The target is a bacterial DUF2508 family protein.

Target sequence (residues cited without a prefix): MFGKKKNPATYDEKYLLQELMMTKKAMYTAYSNLDNVTDPDLIDCYIYQLNSEQKRYNYLLAKAKESQLSASEF

Starting antibody Fv (heavy chain H: and light chain L:, each numbered sequentially): VH: DVKLVESGGGLVKLGGSLKLSCAASGFTFNQYYLSWVRQTPEKRLELVATISASGSLTYHPDTMKGRFTISRDNAKNTLYLQMSSLKSEDTALYYCAREYSKSVPGLAYWGQGTTLTVSS VL: DVVMTQTPLSLPVSLGDPASISCRSSQSLLFLPLFDRLHWYLQKPGQSPKLLIYKASTRASGVPDKFSGSGSGTDFTLKISRVEAEDQGVYFCSQSDWVPTTFGGGTKLEIK

Predicted starting complex, target first:
């Protein structure tokens, strides 16, 4: 019932974890900039970027769960 | 104080057209996404459309696509909803709404609404 | 679209008793490990919706502390510690994490 199946990280799993971290950083950066922006075109740009990165993060997180990597590390 | 005032509602025949307006004040209008939300006679709330701060990006749910067009005039601080091919299910109270903040897009500010009635 | 399921649809409550309303989303509403983009509204008769709770648990300005929100991910709860006559109305949850914004079906709270 309990206990995660533990496998050594494969080549694909290492890149998956790296991509998760990169996506998370991109989201934090866009989020931190948003409240300081006053130009409506740039506001649209940051909001679009946040939504895009959130979708990418959710996709990568689902793939990490399929490969039995721990999502709590991200 | 953030203020949103909807207008332009009324009685329209099936297949007719109507344009709603929302006059905004109390905030820097061109810095916020804005939305139209309707409340059906059964009191259900439905997003009708959302428009980006510049006005260049719009979203309409599939049930409204091709019939409803959201737009904004940032020089006049006014939001619009052009509706056409109206159906009986479009009868509702239409609200203009603004997000809480640029980074938290929950709809915090609502007008009093304007009523659209579609009759046969 | 993200489906928001509210229960119960009707909530009769004795004056002074606590109340609890559940909201479940078909997809996670967590915006990174920061907060959930889940919001609660009260609509009193004849009025527009008013924001009570945003980001799942933060009370909006002027909202009494008898209202509290909890939950994360897909399951959320609004609690009212002591129901008074002015708390009557329809409570809605909504999500703003996924486009389009979607609302729960509402919970009508009445003093019985």
């Amino acid at each position: 019932m309990f206990g995660k199946k533990k496998n050594p990280a494969t080549y694909d799993e290492k890149y998956l974890l790296q991509e998760l971290m990169m996506t998370k950083k991109a989201m934090y950066t866009a989020y931190s900039n948003l409240d300081n922006v006053t130009d409506p075109d740039l506001i649209d740009c940051y909001i679009y970027q946040l939504n895009s990165e959130q979708k990418r993060y959710n996709y990568l997180l689902a793939k990490a769960k399929e490969s039995q990597l721990s999502a709590s590390e991200f | 104080d953030v203020k949103l005032v909807e207008s332009g509602g009324g009685l329209v025949k099936l297949g007719g057209s109507l344009k709603l307006s929302c006059a905004a004040s109390g905030f820097t209008f061109n810095q916020y996404y804005l939305s139209w939300v309707r409340q059906t006679p059964e009191k259900r709330l439905e997003l009708v459309a959302t428009i980006s701060a510049s006005g260049s990006l719009t979203y309409h749910p599939d049930t409204m696509k091709g019939r409803f067009t959201i737009s904004r005039d940032n020089a006049k601080n006014t939001l619009y909803l052009q509706m056409s091919s109206l159906k009986s299910e479009d009868t509702a109270l239409y609200y203009c709404a603004r997000e809480y903040s640029k980074s938290v897009p929950g709809l915090a500010y609502w007008g009093q609404g304007t009523t659209l009635t579609v009759s046969s | 679209d993200v489906v928001m399921t509210q229960t119960p649809l009707s909530l009769p409550v004795s004056l002074g008793d606590p109340a609890s309303i559940s909201c479940r989303s078909s997809q996670s509403l967590l915006f990174l490990p920061l907060f959930d983009r889940l919001h609660w509204y009260l609509q009193k008769p004849g009025q527009s919706p008013k924001l009570l709770i945003y980001k799942a648990s933060t009370r909006a300005s002027g909202v009494p502390d008898k209202f509290s929100g909890s939950g994360s991910g897909t399951d959320f709860t609004l609690k009212i510690s002591r129901v008074e006559a002015e708390d009557q109305g329809v409570y809605f949850c909504s999500q703003s994490d996924w486009v389009p914004t979607t609302f729960g079906g509402g919970t009508k709270l009445e003093i019985k």

All structures and binding outcomes below are computational predictions, and none has been measured.

## Design 1: H:S54G

The starting antibody serves as the first reference. H:S54G removes a CDR-H2 side chain that rests against P40 and D41 and hydrogen-bonds to D44. The design ranks about level with the reference, so serine stays. Glycine keeps a backbone hydrogen bond to D44, and the backbones of H:G55 and H:S56 add their own, which may offset the missing hydroxyl.

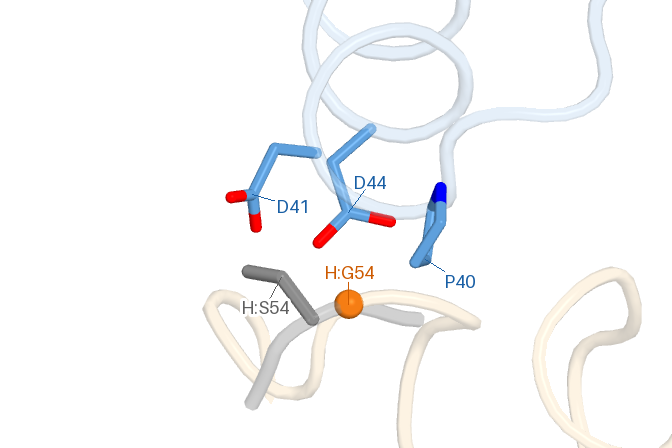
H:S54G beside P40, D41 and D44, with the old side chain in gray, the new residue in orange and target residues in blue. The close-ups each come from a single predicted structure, whose polar contacts are dashed; the text follows the consensus of the predictions, so the two can differ.

## Design 2: H:A53P and H:L57E

Both swaps lie in CDR-H2, where H:A53 contacts P40 and I43 and bonds to D44 through its backbone, while H:L57 grazes Y48. The pair is predicted to stabilize the complex, and this design becomes the reference. Proline keeps the packing but, lacking an amide hydrogen, loses the bond, and glutamate only brushes D44. Elsewhere, backbone hydrogen bonds form from H:S103 to Y31 and from L:D97 to N51, and L:W98 reaches I47, though some other packing is lost. This comparison cannot credit either swap alone.

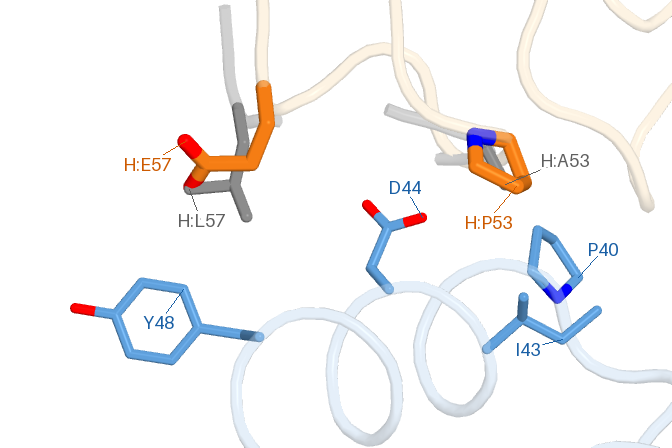
H:A53P and H:L57E with P40, I43, D44 and Y48.

## Design 3: H:S52V and H:S103G

H:S52 hydrogen-bonds to D44, while H:S103 in CDR-H3 bonds to D35 and meets Y31 through packing and a backbone bond. With valine and glycine in their places, the design ranks far worse and is dropped. No reliable binding geometry emerges. Removing two hydroxyls that serve aspartates is a plausible cause, but their shares cannot be separated.

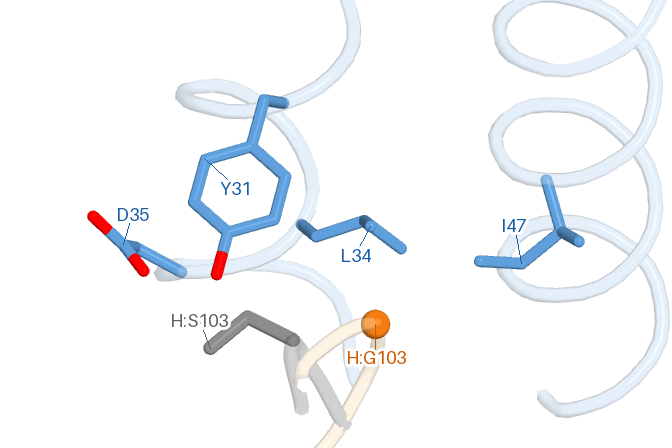
H:S103G with Y31, L34, D35 and I47.

## Design 4: L:L30D

L:L30D puts an acid in place of a CDR-L1 leucine that only skims Q54. The swap is predicted to destabilize the complex severely, and leucine is retained. The antibody cannot be placed with confidence. So faint a contact does not explain the result, although the leucine may support the shape of its loop.

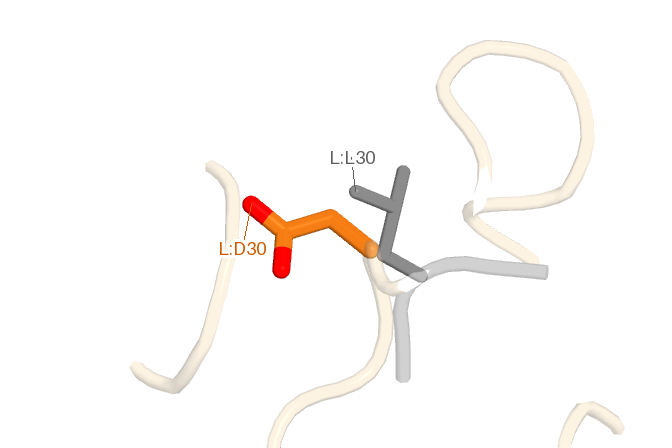
L:L30D overlaid on the reference pose, with no target residue near enough to draw.

## Design 5: H:S103Y and L:L34E

Tyrosine replaces the serine that engages D35 and Y31, and glutamate replaces a CDR-L1 leucine that also lies against Y31. This design ranks much worse, and neither swap is kept. Its pose is too uncertain to assign contacts. The bulky ring may crowd the serine's site, or the new charge may suit the aromatic face of Y31 poorly.

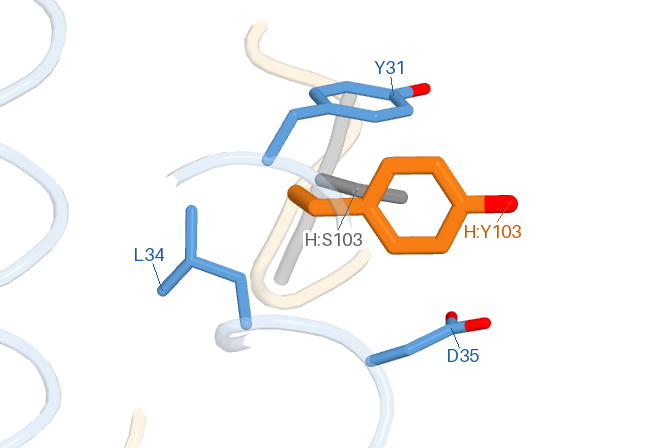
H:S103Y with Y31, L34 and D35.

## Design 6: L:L32G

L:L32G strips the side chain from a CDR-L1 residue that contacts Y57 and makes a backbone hydrogen bond to Q54. The design ranks better and takes over as the reference. Glycine touches M27, Q54, Y57 and N58 only lightly, and L:W98 leaves L50. However, L:F31 now reaches N51, and L:P33 gains contact with Y57 and a backbone bond to Y28. A small, flexible residue probably lets these neighbors settle against the target helices.

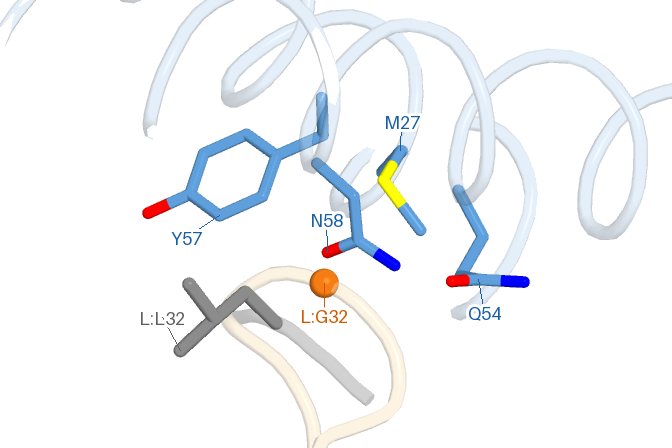
L:L32G with M27, Q54, Y57 and N58.

## Design 7: H:P53D

Aspartate replaces the CDR-H2 proline lying against P40 and I43. Strong destabilization of the complex is predicted, so proline remains. The aspartate still meets P40 but brings its negative charge close to D44. H:S52 loses its bond to D44, and H:S54 its packing with P40 and D41. Repulsion likely disturbs the loop, and a new bond from H:Y33 to D44 appears not to compensate.

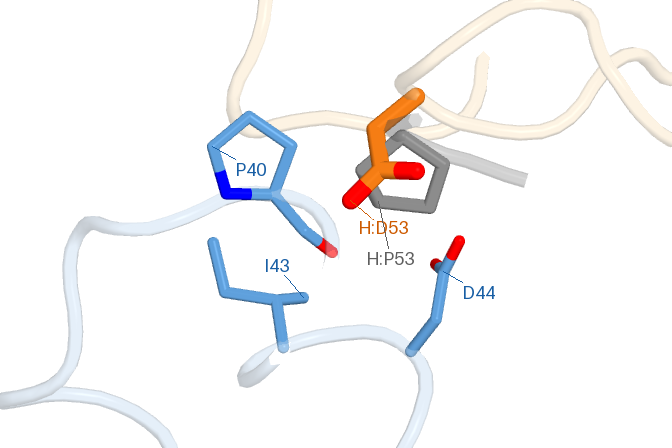
H:P53D with P40, I43 and D44.

## Design 8: H:S56P and L:G32H

H:S56 hydrogen-bonds to D44, and L:G32 sits lightly against M27, Q54, Y57 and N58. Swapping them for proline and histidine gives a far worse ranking, and the reference stands. Histidine contacts M27 and Y31 and bonds to Q54, but proline has no stable contact. The bonds from H:S52 to D44 and H:S103 to Y31 also disappear. Either disruption around D44 or renewed bulk in CDR-L1 could be responsible.

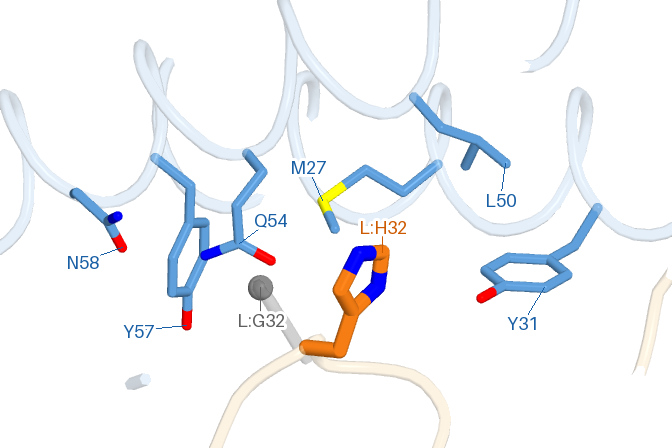
L:G32H with M27, Y31, L50, Q54, Y57 and N58.

## Design 9: L:F31K

L:F31K exchanges a CDR-L1 ring nestled among M27, L50, N51 and Q54 for lysine. The swap is predicted to destabilize the complex greatly and is discarded. Lysine finds no lasting partner, the antibody shifts, and L:P33 loses contacts with K24, Y28 and Y57. The phenylalanine seems to anchor the loop on a partly nonpolar patch that a flexible, charged side chain fits poorly.

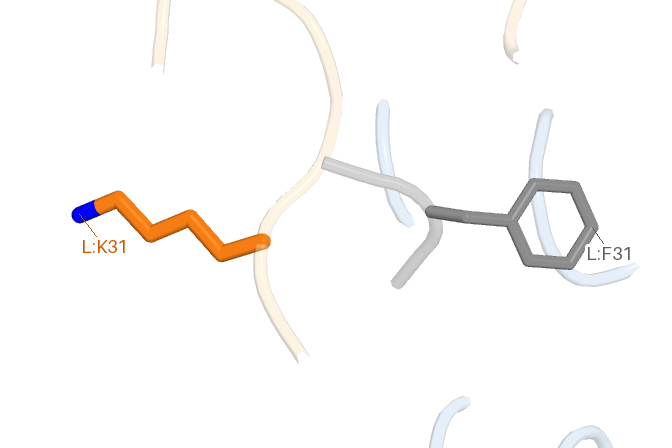
L:F31K with the reference antibody overlaid on the new pose and no target residue near enough to draw.

## Design 10: H:N30S

H:N30S shortens a CDR-H1 residue that leans on P40. The ranking hardly moves, and asparagine is kept. Serine makes only glancing contact with P40, while H:S103 adds a backbone bond to D35. The asparagine's packing therefore appears to contribute little.

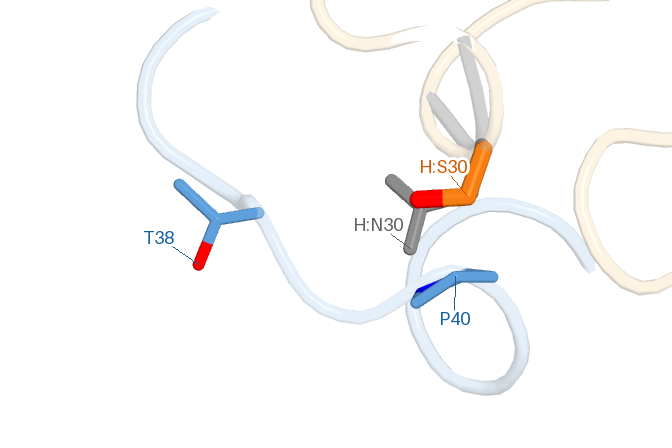
H:N30S with T38 and P40.

## Design 11: L:P33I

Isoleucine replaces the CDR-L1 proline that contacts K24, M27, Y28 and Y57 and bonds to Y28 through its backbone. The design ranks worse and is set aside. Isoleucine retains only K24 and Y57, and L:F31 loses N51. Proline's rigid ring probably holds the loop in a shape that matches this surface.

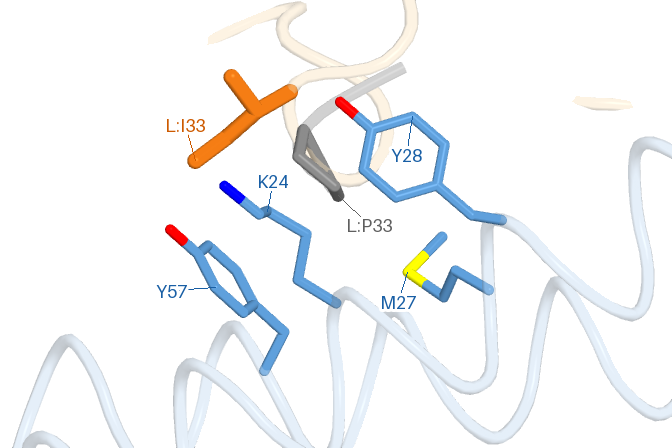
L:P33I with K24, M27, Y28 and Y57.

## Design 12: L:P100N

L:P100N alters a CDR-L3 proline with no consistent target contact. It is predicted to stabilize the complex and joins the reference. Asparagine does not engage the target either. Instead, the backbones of L:L30 and L:G32 bond to Q54 and L:W98 meets Y31, while L:P33 gives up its bond to Y28. The effect looks indirect, perhaps because a freer backbone lets the light-chain loops adjust.

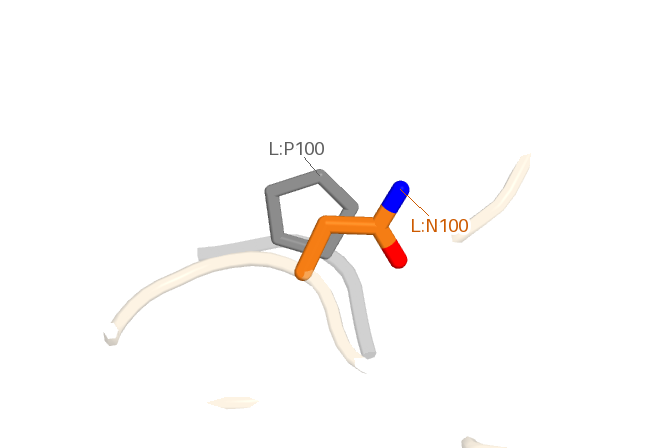
L:P100N, with no target residue near enough to draw.

## Design 13: H:P53A and L:V99T

Alanine returns in place of the proline against P40 and I43, and threonine replaces a CDR-L3 valine that grazes N51. Predicted stability is essentially unchanged, and neither swap is carried forward. Alanine keeps the packing and restores the backbone bond to D44, while threonine still only grazes N51. H:Y33 and H:K102 gain packing, but H:S56 loses its bond to D44, so the changes may cancel.

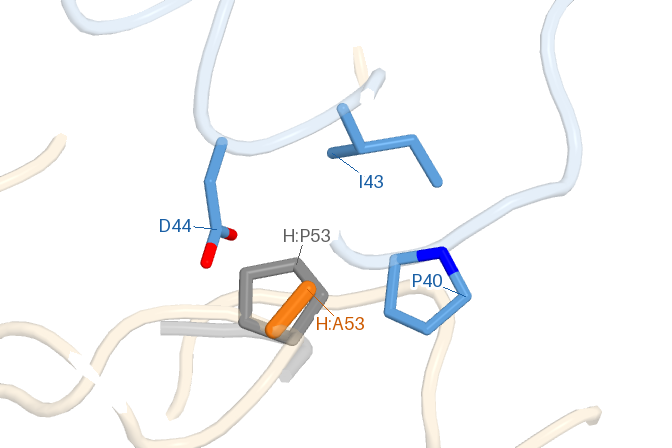
H:P53A with P40, I43 and D44.

## Design 14: L:D97Y and L:W98Q

In CDR-L3, L:D97 contacts N51 and bonds to it through the backbone, and L:W98 lies against Y31, I47 and L50. With tyrosine and glutamine here, the design ranks far worse and is not adopted. Tyrosine bonds to Q54 and N58, but glutamine makes no persistent contact, and L:L30 and L:G32 lose their bonds to Q54. Loss of the tryptophan's broad nonpolar face is a likely cause, though tyrosine may also displace CDR-L1 from Q54.

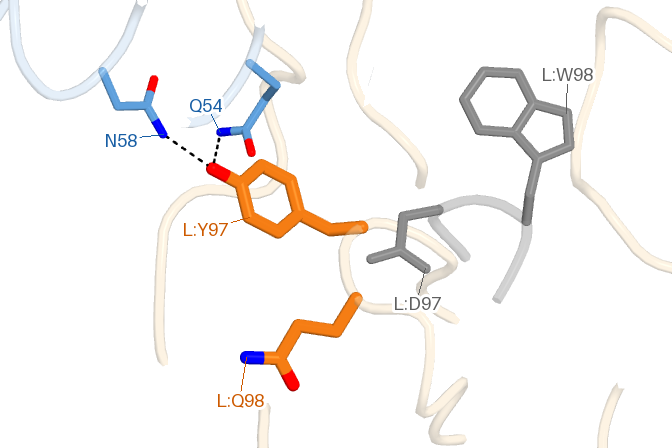
L:D97Y and L:W98Q with Q54 and N58, the reference antibody overlaid on the new pose.

## Design 15: H:P53A

H:P53A alone replaces the proline that contacts P40 and I43. It ranks about the same, leaving the reference in place. Alanine covers both residues and bonds to D44 through its backbone, while H:Y33 gains contact with D44 and H:K102 with I43. The tie suggests that H:L57E mattered more in design 2, although the light chain has since changed.

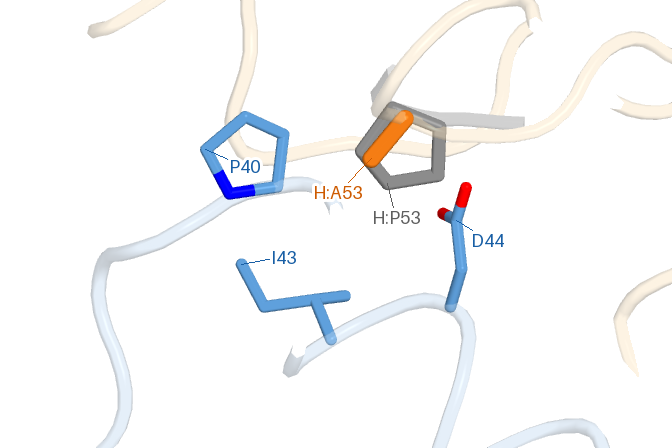
The single swap H:P53A with P40, I43 and D44.

## The resulting antibody

Design 12 is the best overall. It carries H:A53P, H:L57E, L:L32G and L:P100N, ranks far better than the start, and has a confidently predicted interface.

Final sequence: VH: DVKLVESGGGLVKLGGSLKLSCAASGFTFNQYYLSWVRQTPEKRLELVATISPSGSETYHPDTMKGRFTISRDNAKNTLYLQMSSLKSEDTALYYCAREYSKSVPGLAYWGQGTTLTVSS VL: DVVMTQTPLSLPVSLGDPASISCRSSQSLLFGPLFDRLHWYLQKPGQSPKLLIYKASTRASGVPDKFSGSGSGTDFTLKISRVEAEDQGVYFCSQSDWVNTTFGGGTKLEIK

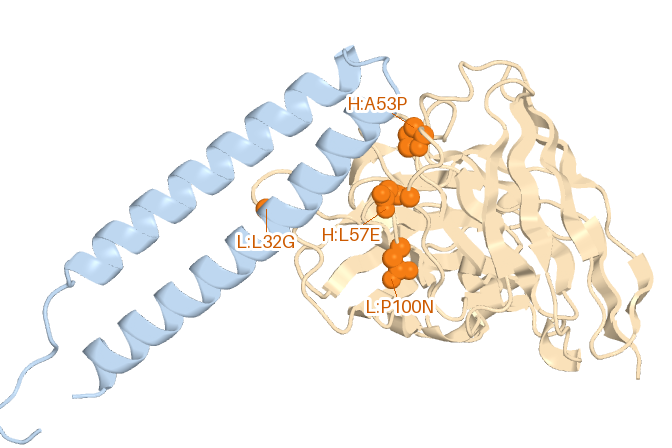
The whole final complex, with the target in pale blue, the antibody in pale orange and side chains that differ from the start as orange spheres.

## What the target wants from a binder

The predictions favor small hydrogen-bond donors at the target's aspartates: H:S52, H:S54 and H:S56 around D44, and H:S103 at D35. Glycine can stand in at H:54. A compact nonpolar residue, proline or alanine, suits H:53 against P40 and I43, and H:E57 hydrogen-bonds to Y48 in the final model.

Across M27, Y31, I47 and L50, they favor aromatic and nonpolar packing, most clearly from L:F31 and L:P33. Support for L:L34 and L:W98, as for H:S52, H:S56 and H:S103, comes only from paired swaps. Loop shape also seems to matter, with leucine preferred at L:30, glycine at L:32 and asparagine at L:100 despite little side-chain contact.

The predictions disfavor an acid at H:53 beside D44, charges in place of the hydrophobic CDR-L1 residues, and swaps that gain new contacts at the expense of the serine cluster or the aromatic anchors.